Target, adenine deaminase from Gammaproteobacteria (possibly a single domain of it): MNNSINHKFHHISRAEYQELLAVSRGDAVADYIIDNVSILDLINGGEISGPIVIKGRYIAGVGAEYADAPALQRIDARGATAVPGVY

Starting minibinder, 90 residues: SETRAERYERFFNELIERLRRLAERSPLAREYYEQALEYREMAEEHKEELARARAEGRISAEEFDKLYRRGLNILINVLMANLAVLAQQQ

This is the structural model for those sequences.
Amino acid sequence: MNNSINHKFHHISRAEYQELLAVSRGDAVADYIIDNVSILDLINGGEISGPIVIKGRYIAGVGAEYADAPALQRIDARGATAVPGVY
Amino acid sequence: SETRAERYERFFNELIERLRRLAERSPLAREYYEQALEYREMAEEHKEELARARAEGRISAEEFDKLYRRGLNILINVLMANLAVLAQQQ
Repeated sequence: MNNSINHKFHHISRAEYQELLAVSRGDAVADYIIDNVSILDLINGGEISGPIVIKGRYIAGVGAEYADAPALQRIDARGATAVPGVY
Repeated sequence: SETRAERYERFFNELIERLRRLAERSPLAREYYEQALEYREMAEEHKEELARARAEGRISAEEFDKLYRRGLNILINVLMANLAVLAQQQ
């Protein structure tokens, strides 16, 4: 019985995507930036040391280039490792 | 040689193909696959917008590669979440 209510939160609309693109360019304010975190790089292997930039329930960007991005909050992940698509 | 954005685009398309194969046996994967086809349209529209900006001299080739890669990565993360949900149901 597939009764997961969370599958609908794994969809992004056109409007949401446009907003995330703006955040990824630094043209709009993120909800928060997660500092002191690494994320697995599934494309190139290894890890990318973040910050991780978050808008809503989505990752808008990852990496040192976002260190000064505008955000409503910053959160210290205390050296945690994140895995794309797991959460 | 392949640009960074081209590598991300190839990976993005590989994830869509994984969803297509899973869609043969899973209604949820079918739903995710149909959404992924919309994401491919969105990525192409973004690429066309960036291509116009480049042709008009508003961004460089390096900026084109960077911005398109960032847009693809947003969609890749969504597809990876889709695949993680499907894996949990096995």

The site centers on a target helix bearing R14, Y17, L20 and L21, with the H10–I12 loop and the strand around Y58 and A60 alongside. Helices 2 and 3 of the binder lie over this surface, while helix 1 reaches a target loop at I43 and N44. All structures and binding effects here come from computation, not measurement.

## Mutant 1: L28->F, A84->V

Relative to the running best, still the starting design, L28->F with A84->V does not alter the predicted association with the target. In helix 2, phenylalanine rests against target H7 as leucine did, so the ring finds no new partner. In helix 3, A84 only grazes target G85, and valine has no lasting contact. Neither swap is kept.

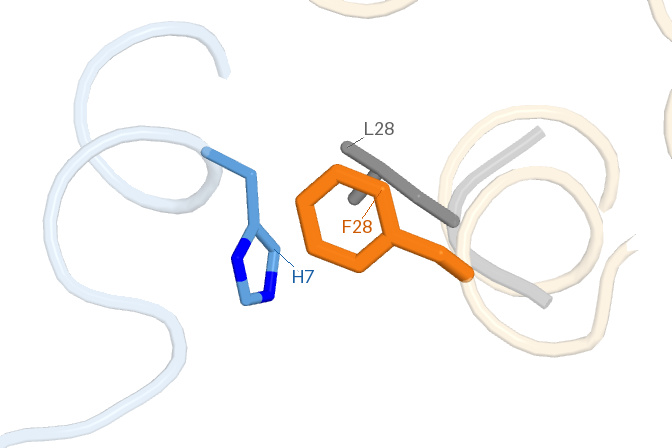
L28->F beside target H7, with the old side chain gray, the new one orange and target residues blue. Here and below, any dashes link polar atoms that lie close in one sampled model; the text goes by what most predictions agree on, which may be fewer bonds.

## Mutant 2: L72->F

The computed binding call for L72->F is no change. This helix 3 position only brushes target Y17 with either side chain. It seems to lie too far toward the margin for extra hydrophobic surface to help, and leucine stays.

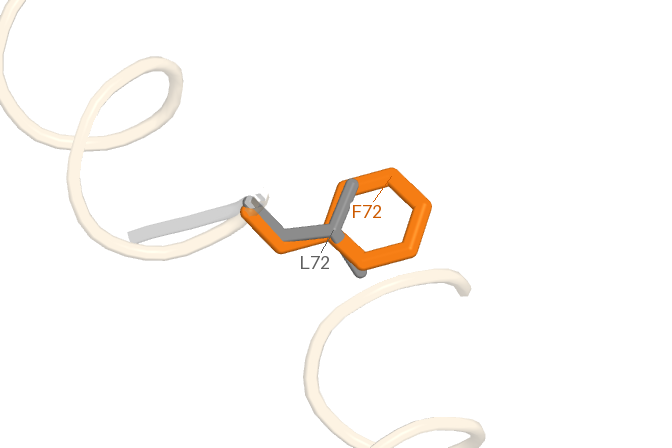
L72->F, with no target residue near enough to be drawn.

## Mutant 3: F11->R

Given F11->R, the binder is expected to bind no differently. In helix 1, arginine preserves the ring's packing against target I43, plausibly through its aliphatic stem, and adds a hydrogen bond to the backbone of target L42. Elsewhere, binder N82 loses its bond to the backbone of target H10. The gain and loss may offset each other, and F11 stays.

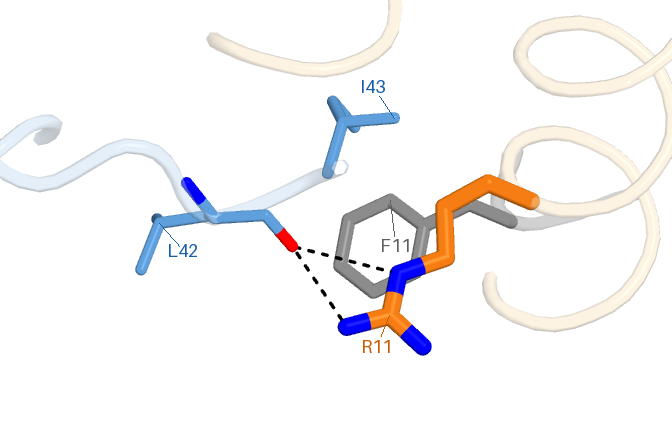
F11->R with target L42 and I43.

## Mutant 4: A81->V

With A81->V, the modelled hold on the target is unchanged. Alanine in helix 3 sits against target H10, whereas valine meets target G85. Binder A84 also settles against that glycine, and binder Y32 gains a hydrogen bond to target H10. Contacts are redistributed without evident benefit, so the swap is dropped.

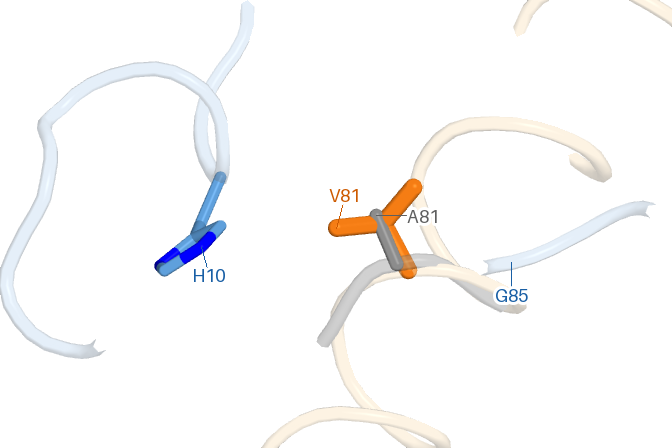
A81->V with target H10 and G85.

## Mutant 5: E41->I, R69->K

Consider E41->I with R69->K. Relative to the running best, predicted affinity is neither raised nor lowered. Binder E41 in helix 2 forms a salt bridge with target R14, which isoleucine scarcely reaches. In helix 3, the faint contact of R69 with target E65 fades with lysine. The bridge appears dispensable, perhaps because binder E45 also pairs with target R14. Neither swap is kept.

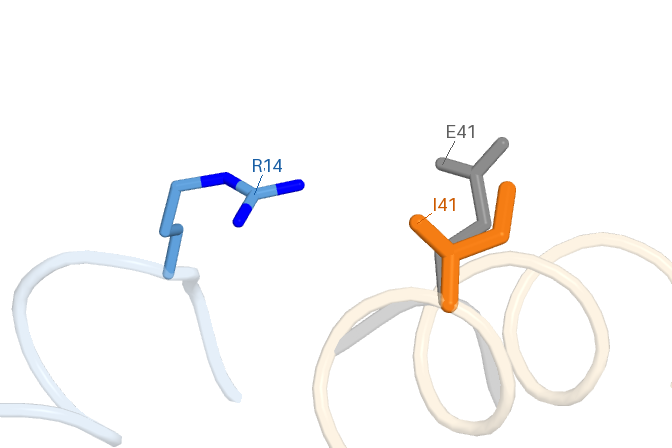
E41->I with target R14.

## Mutant 6: L75->V

Model output for L75->V: unaltered binding. Valine in helix 3 still lies against target Y17, suggesting that a shorter aliphatic group is enough here. Binder E38 gains a hydrogen bond to target H11, while binder N82 loses its backbone bond to target H10 and binder V85 parts from the same histidine. Leucine stays.

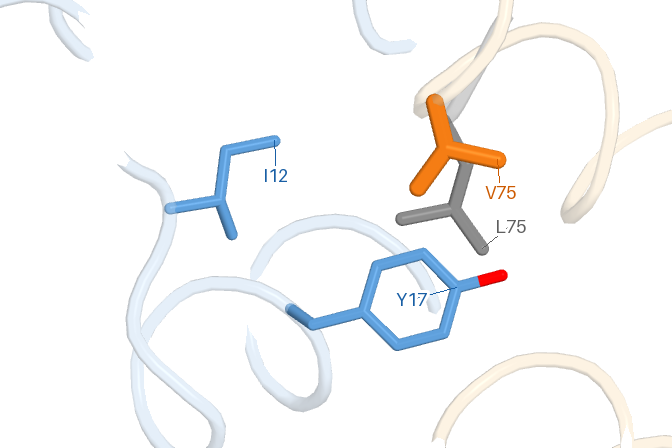
L75->V with target I12 and Y17.

## Mutant 7: I74->L

Relative to the running best, I74->L weakens the predicted association. Isoleucine in helix 3 nestles among target Y17, L20, L21 and A60. Leucine keeps these partners except L21, and binder R70 gains packing against target E65. The two side chains share size and hydrophobicity but branch at different carbons, so the likely issue is overall shape fit in this hollow, more than any single contact. I74 stays.

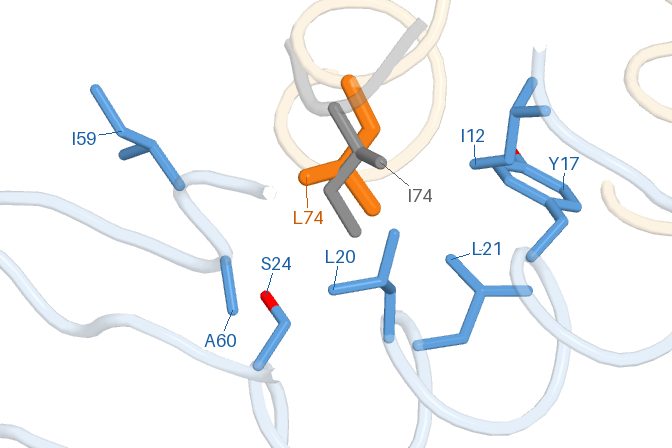
I74->L among target residues including Y17, L20, L21 and A60.

## Mutant 8: H46->W

For H46->W, the predicted binding call is no change. Tryptophan in helix 2 covers target L21 as histidine did. Binder R4 and Y8 pick up contacts with target N44, and Y8 hydrogen bonds to target D41. In exchange, binder R7, R70 and I74 lose contacts with target I43, S24 and L21, respectively. The larger ring seems accommodated but brings no advantage, and is dropped.

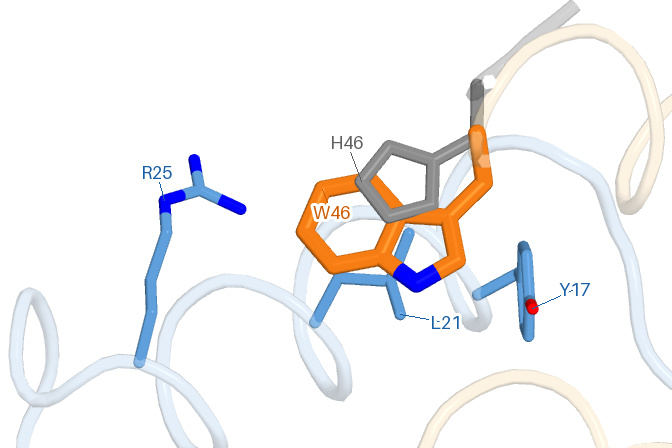
H46->W with target Y17, L21 and R25.

## Mutant 9: Q35->E, L67->Q

If the binder is given Q35->E and L67->Q, the model expects it to bind much as before. Glutamate in helix 2 still leans on target H11, and glutamine in helix 3 on target R25. Both target side chains are polar, which may explain why added charge and polarity are tolerated. Neither swap is kept.

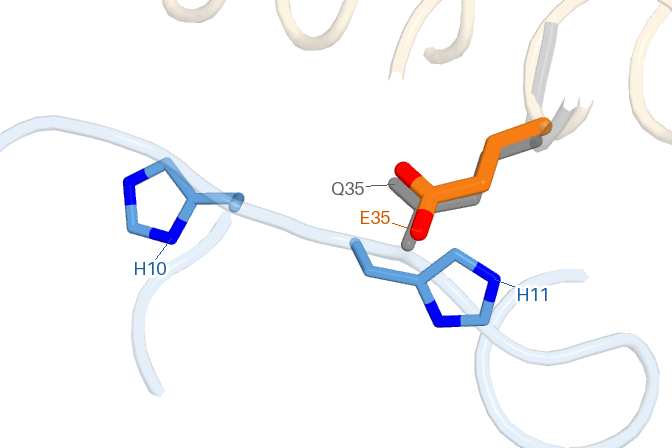
Q35->E with target H10 and H11.

## Mutant 10: E31->Q, G71->T

With E31->Q and G71->T, the computed hold on the target loosens sharply. Position 31 in helix 2 just skims target H7 either way. In helix 3, the backbone of G71 hydrogen bonds to target Y17, and threonine replaces that bond with side-chain packing. Binder R7, L67 and I74 lose touch with target I43, R25 and L21, although binder K66 gains a salt bridge to target E65.

Glycine allows a very close approach, and a branched side chain could wedge the helix away. That makes G71->T the likelier cause, though it is not tested alone. Both swaps are dropped.

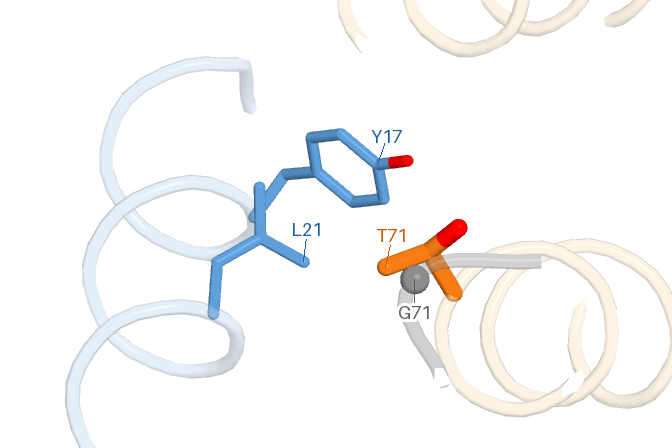
G71->T with target Y17 and L21.

## Mutant 11: L75->Y

Consider L75->Y. Against the running best, modelled affinity is lowered. Tyrosine keeps leucine's contact with target Y17 and also reaches target I12, while binder E38 gains a hydrogen bond to target H11. Along helix 3, however, R70 stops packing against target Y66, and A81 and N82 lose their contacts with target H10. Since valine is tolerated here, the bulky ring probably disturbs the seating of the helix. L75 stays.

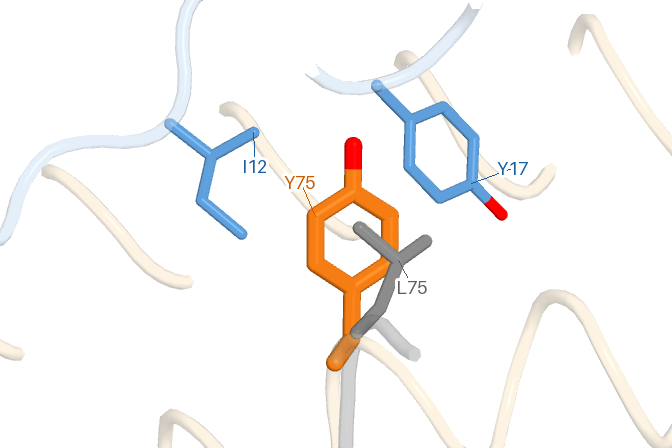
L75->Y with target I12 and Y17.

## Mutant 12: F11->I, V85->Y

Model output for F11->I with V85->Y: binding is essentially unaltered. Isoleucine maintains the contact with target I43, further evidence that position 11 needs no ring. Late in helix 3, tyrosine gives up valine's packing on target H10 and only glances off target N3. Binder R7, V78 and A81 lose contacts with target I43, Y58 and H10. The contacts do not explain why these losses go unpenalized. Neither swap is kept.

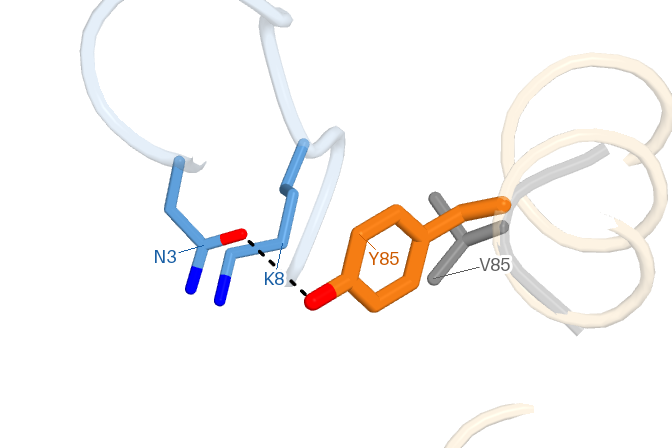
V85->Y with target N3 and K8, the old binder laid onto the new pose.

## Mutant 13: L67->W, R69->E

Relative to the running best, L67->W with R69->E leaves the predicted association where it was. Tryptophan lies against target R25, as leucine and glutamine do. Glutamate at 69 has no steady partner, so reversing the charge near target E65 seems to matter little. Binder E31 gains a hydrogen bond to target H7, while binder R70 and I74 lose contacts with target S24 and L21. Both swaps are dropped.

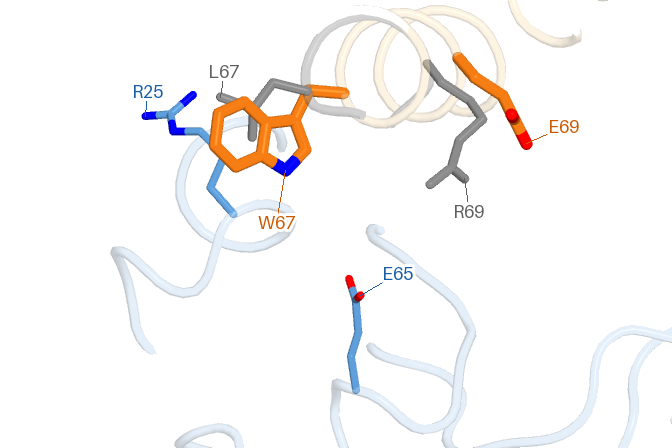
L67->W and R69->E with target R25 and E65.

## Mutant 14: R70->Y

The computed binding call for R70->Y is a gain. Arginine in helix 3 forms a salt bridge with target E65, hydrogen bonds to target Y66 and the S24 backbone, and packs against Y66. Tyrosine instead lies on target A60, G61 and Y66, and hydrogen bonds to target E65 and the V62 backbone. A flat, rigid ring plausibly suits the small residues of this strand better than a flexible charged chain, while its hydroxyl still serves the polar groups nearby.

The pose shifts too. Binder R4 and Y8 now pack against target N44, and Y8 hydrogen bonds to target D41. Binder R7 leaves target I43, and binder I74 leaves target L21 and A60. This mutant becomes the running best.

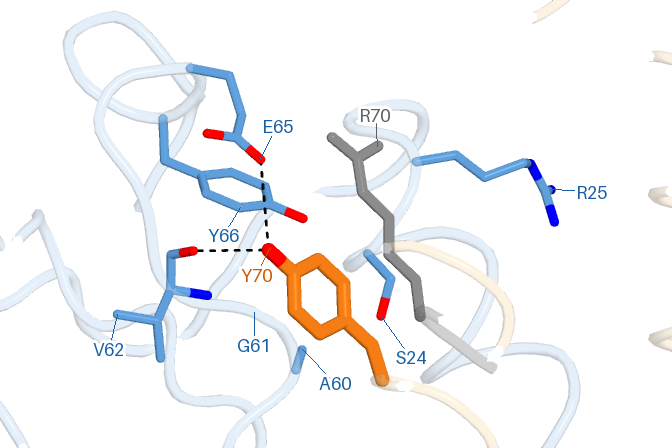
R70->Y among target residues including S24, A60, G61, V62, E65 and Y66.

## Mutant 15: Y8->L

Given Y8->L, the binder is predicted to bind the target far worse. Tyrosine in helix 1 hydrogen bonds to target D41 and packs against target I43 and N44. Leucine, with no hydroxyl, keeps only the I43 contact, and binder R4 also comes away from target N44. Leucine may sit poorly at this partly polar patch in the present pose, though the lost contacts alone need not account for the drop. Y8 stays.

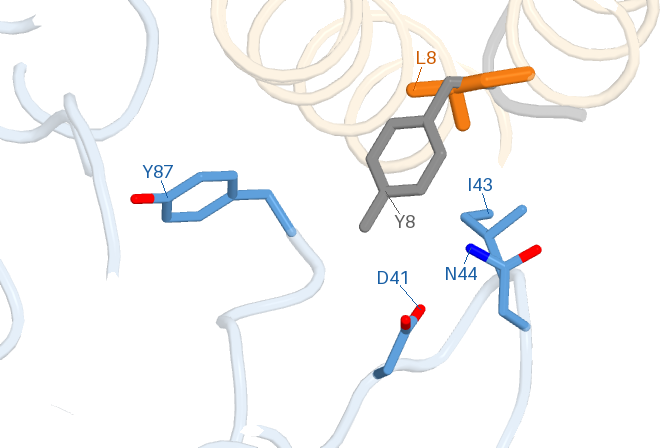
Y8->L with target D41, I43, N44 and Y87.

## Mutant 16: E41->D, L75->I

With E41->D and L75->I, the modelled hold is unchanged. In the running best, binder E41 hardly reaches target R14, and the shorter aspartate has no stable contact. Isoleucine at 75 rests on target Y17 like leucine and valine, consistent with a position that accepts modest aliphatic side chains. Neither swap is kept.

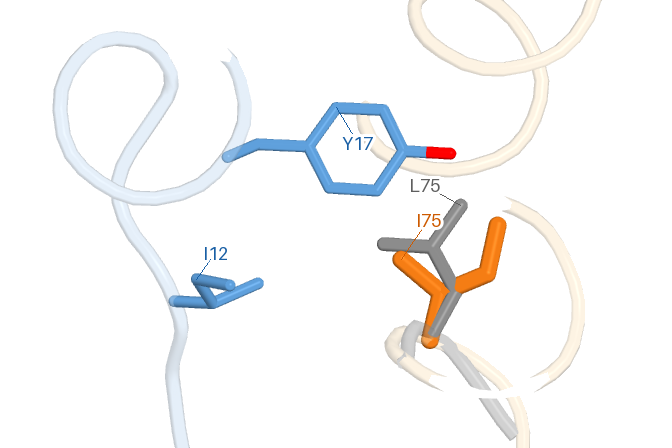
L75->I with target I12 and Y17.

## Mutant 17: Y32->H, N77->Q

Consider Y32->H with N77->Q. Relative to the running best, predicted affinity is raised. In helix 2, Y32 only grazes target H10, whereas histidine packs against target F9. In helix 3, N77 touches target V86, while glutamine lies along target Y58 and I59 and hydrogen bonds to the I59 backbone. Its extra methylene plausibly brings the amide within reach of the strand.

Binder L28, K66 and I74 gain packing on target F9, E65 and A60, while binder Y39, L67 and Y70 lose it on target H11, S24 and A60. Neither swap can be credited separately, and both enter the running best.

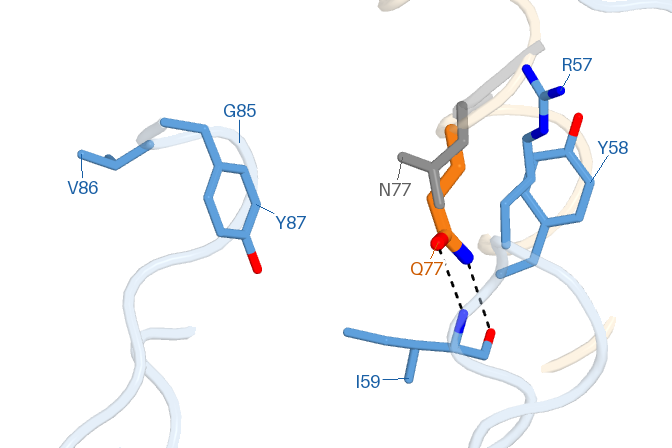
N77->Q among target residues including Y58, I59 and V86.

## Mutant 18: Y8->A, H46->Y

Model output for Y8->A with H46->Y: unaltered binding. Alanine gives up the contacts with target D41 and N44 and scarcely meets target I43. Tyrosine at 46 covers target L21 like the other rings tried there. Binder K66 and Y70 lose packing on target E65 and S24.

Given the large predicted cost of Y8->L, the contacts do not explain this result. The swaps at 32 and 77 may reduce reliance on helix 1, H46->Y may compensate, or leucine may be a particular misfit. Neither swap is kept.

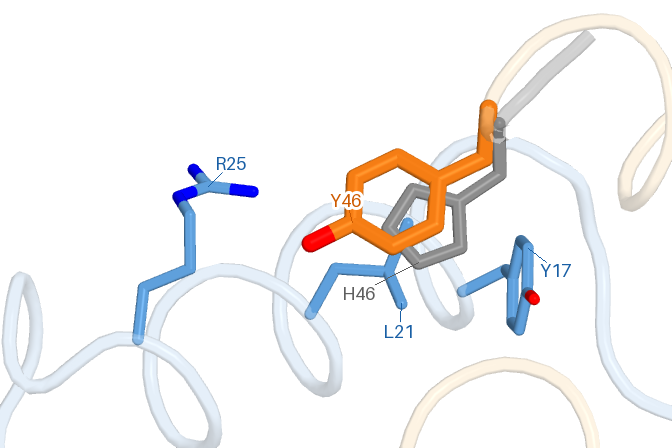
H46->Y with target Y17, L21 and R25.

## The overall best

Mutant 17, carrying Y32->H, R70->Y and N77->Q, is the overall best: SETRAERYERFFNELIERLRRLAERSPLAREHYEQALEYREMAEEHKEELARARAEGRISAEEFDKLYRYGLNILIQVLMANLAVLAQQQ

It is predicted to bind far better than the starting design, with a confidently modelled interface.

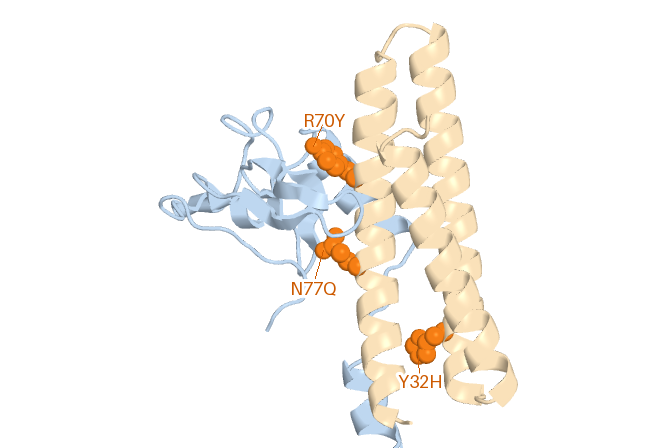
The final complex, target pale blue and binder pale orange, with side chains that differ from the start as orange spheres.

## What this target wants

The predictions favor a closely seated helix 3. Binder position 70 does better with tyrosine, its ring against target G61 and Y66 and its polar end near target V62 and E65. Position 74 prefers isoleucine to leucine among target Y17, L20 and A60, and position 75 takes leucine, isoleucine or valine. Glycine is the safer choice at 71, where the backbone bonds to target Y17. Glutamine at 77, bonding to the target I59 backbone, is favored together with histidine at 32 against target F9.

Around this core, binder Y39 and N82 bond to the backbone of target I12 and H10, and binder E45 pairs with target R14. Tyrosine at 8 is worth retaining beside target D41, though it is not always required. Binder positions 11, 41, 46, 67 and 69 tolerate the varied side chains tried, without predicted gain.

The predictions argue against leucine at 8 or 74, tyrosine at 75 and, with less certainty about the cause, threonine at 71. They reward shape fit and well-placed hydrogen bonds along the target strand more than added bulk at the margins.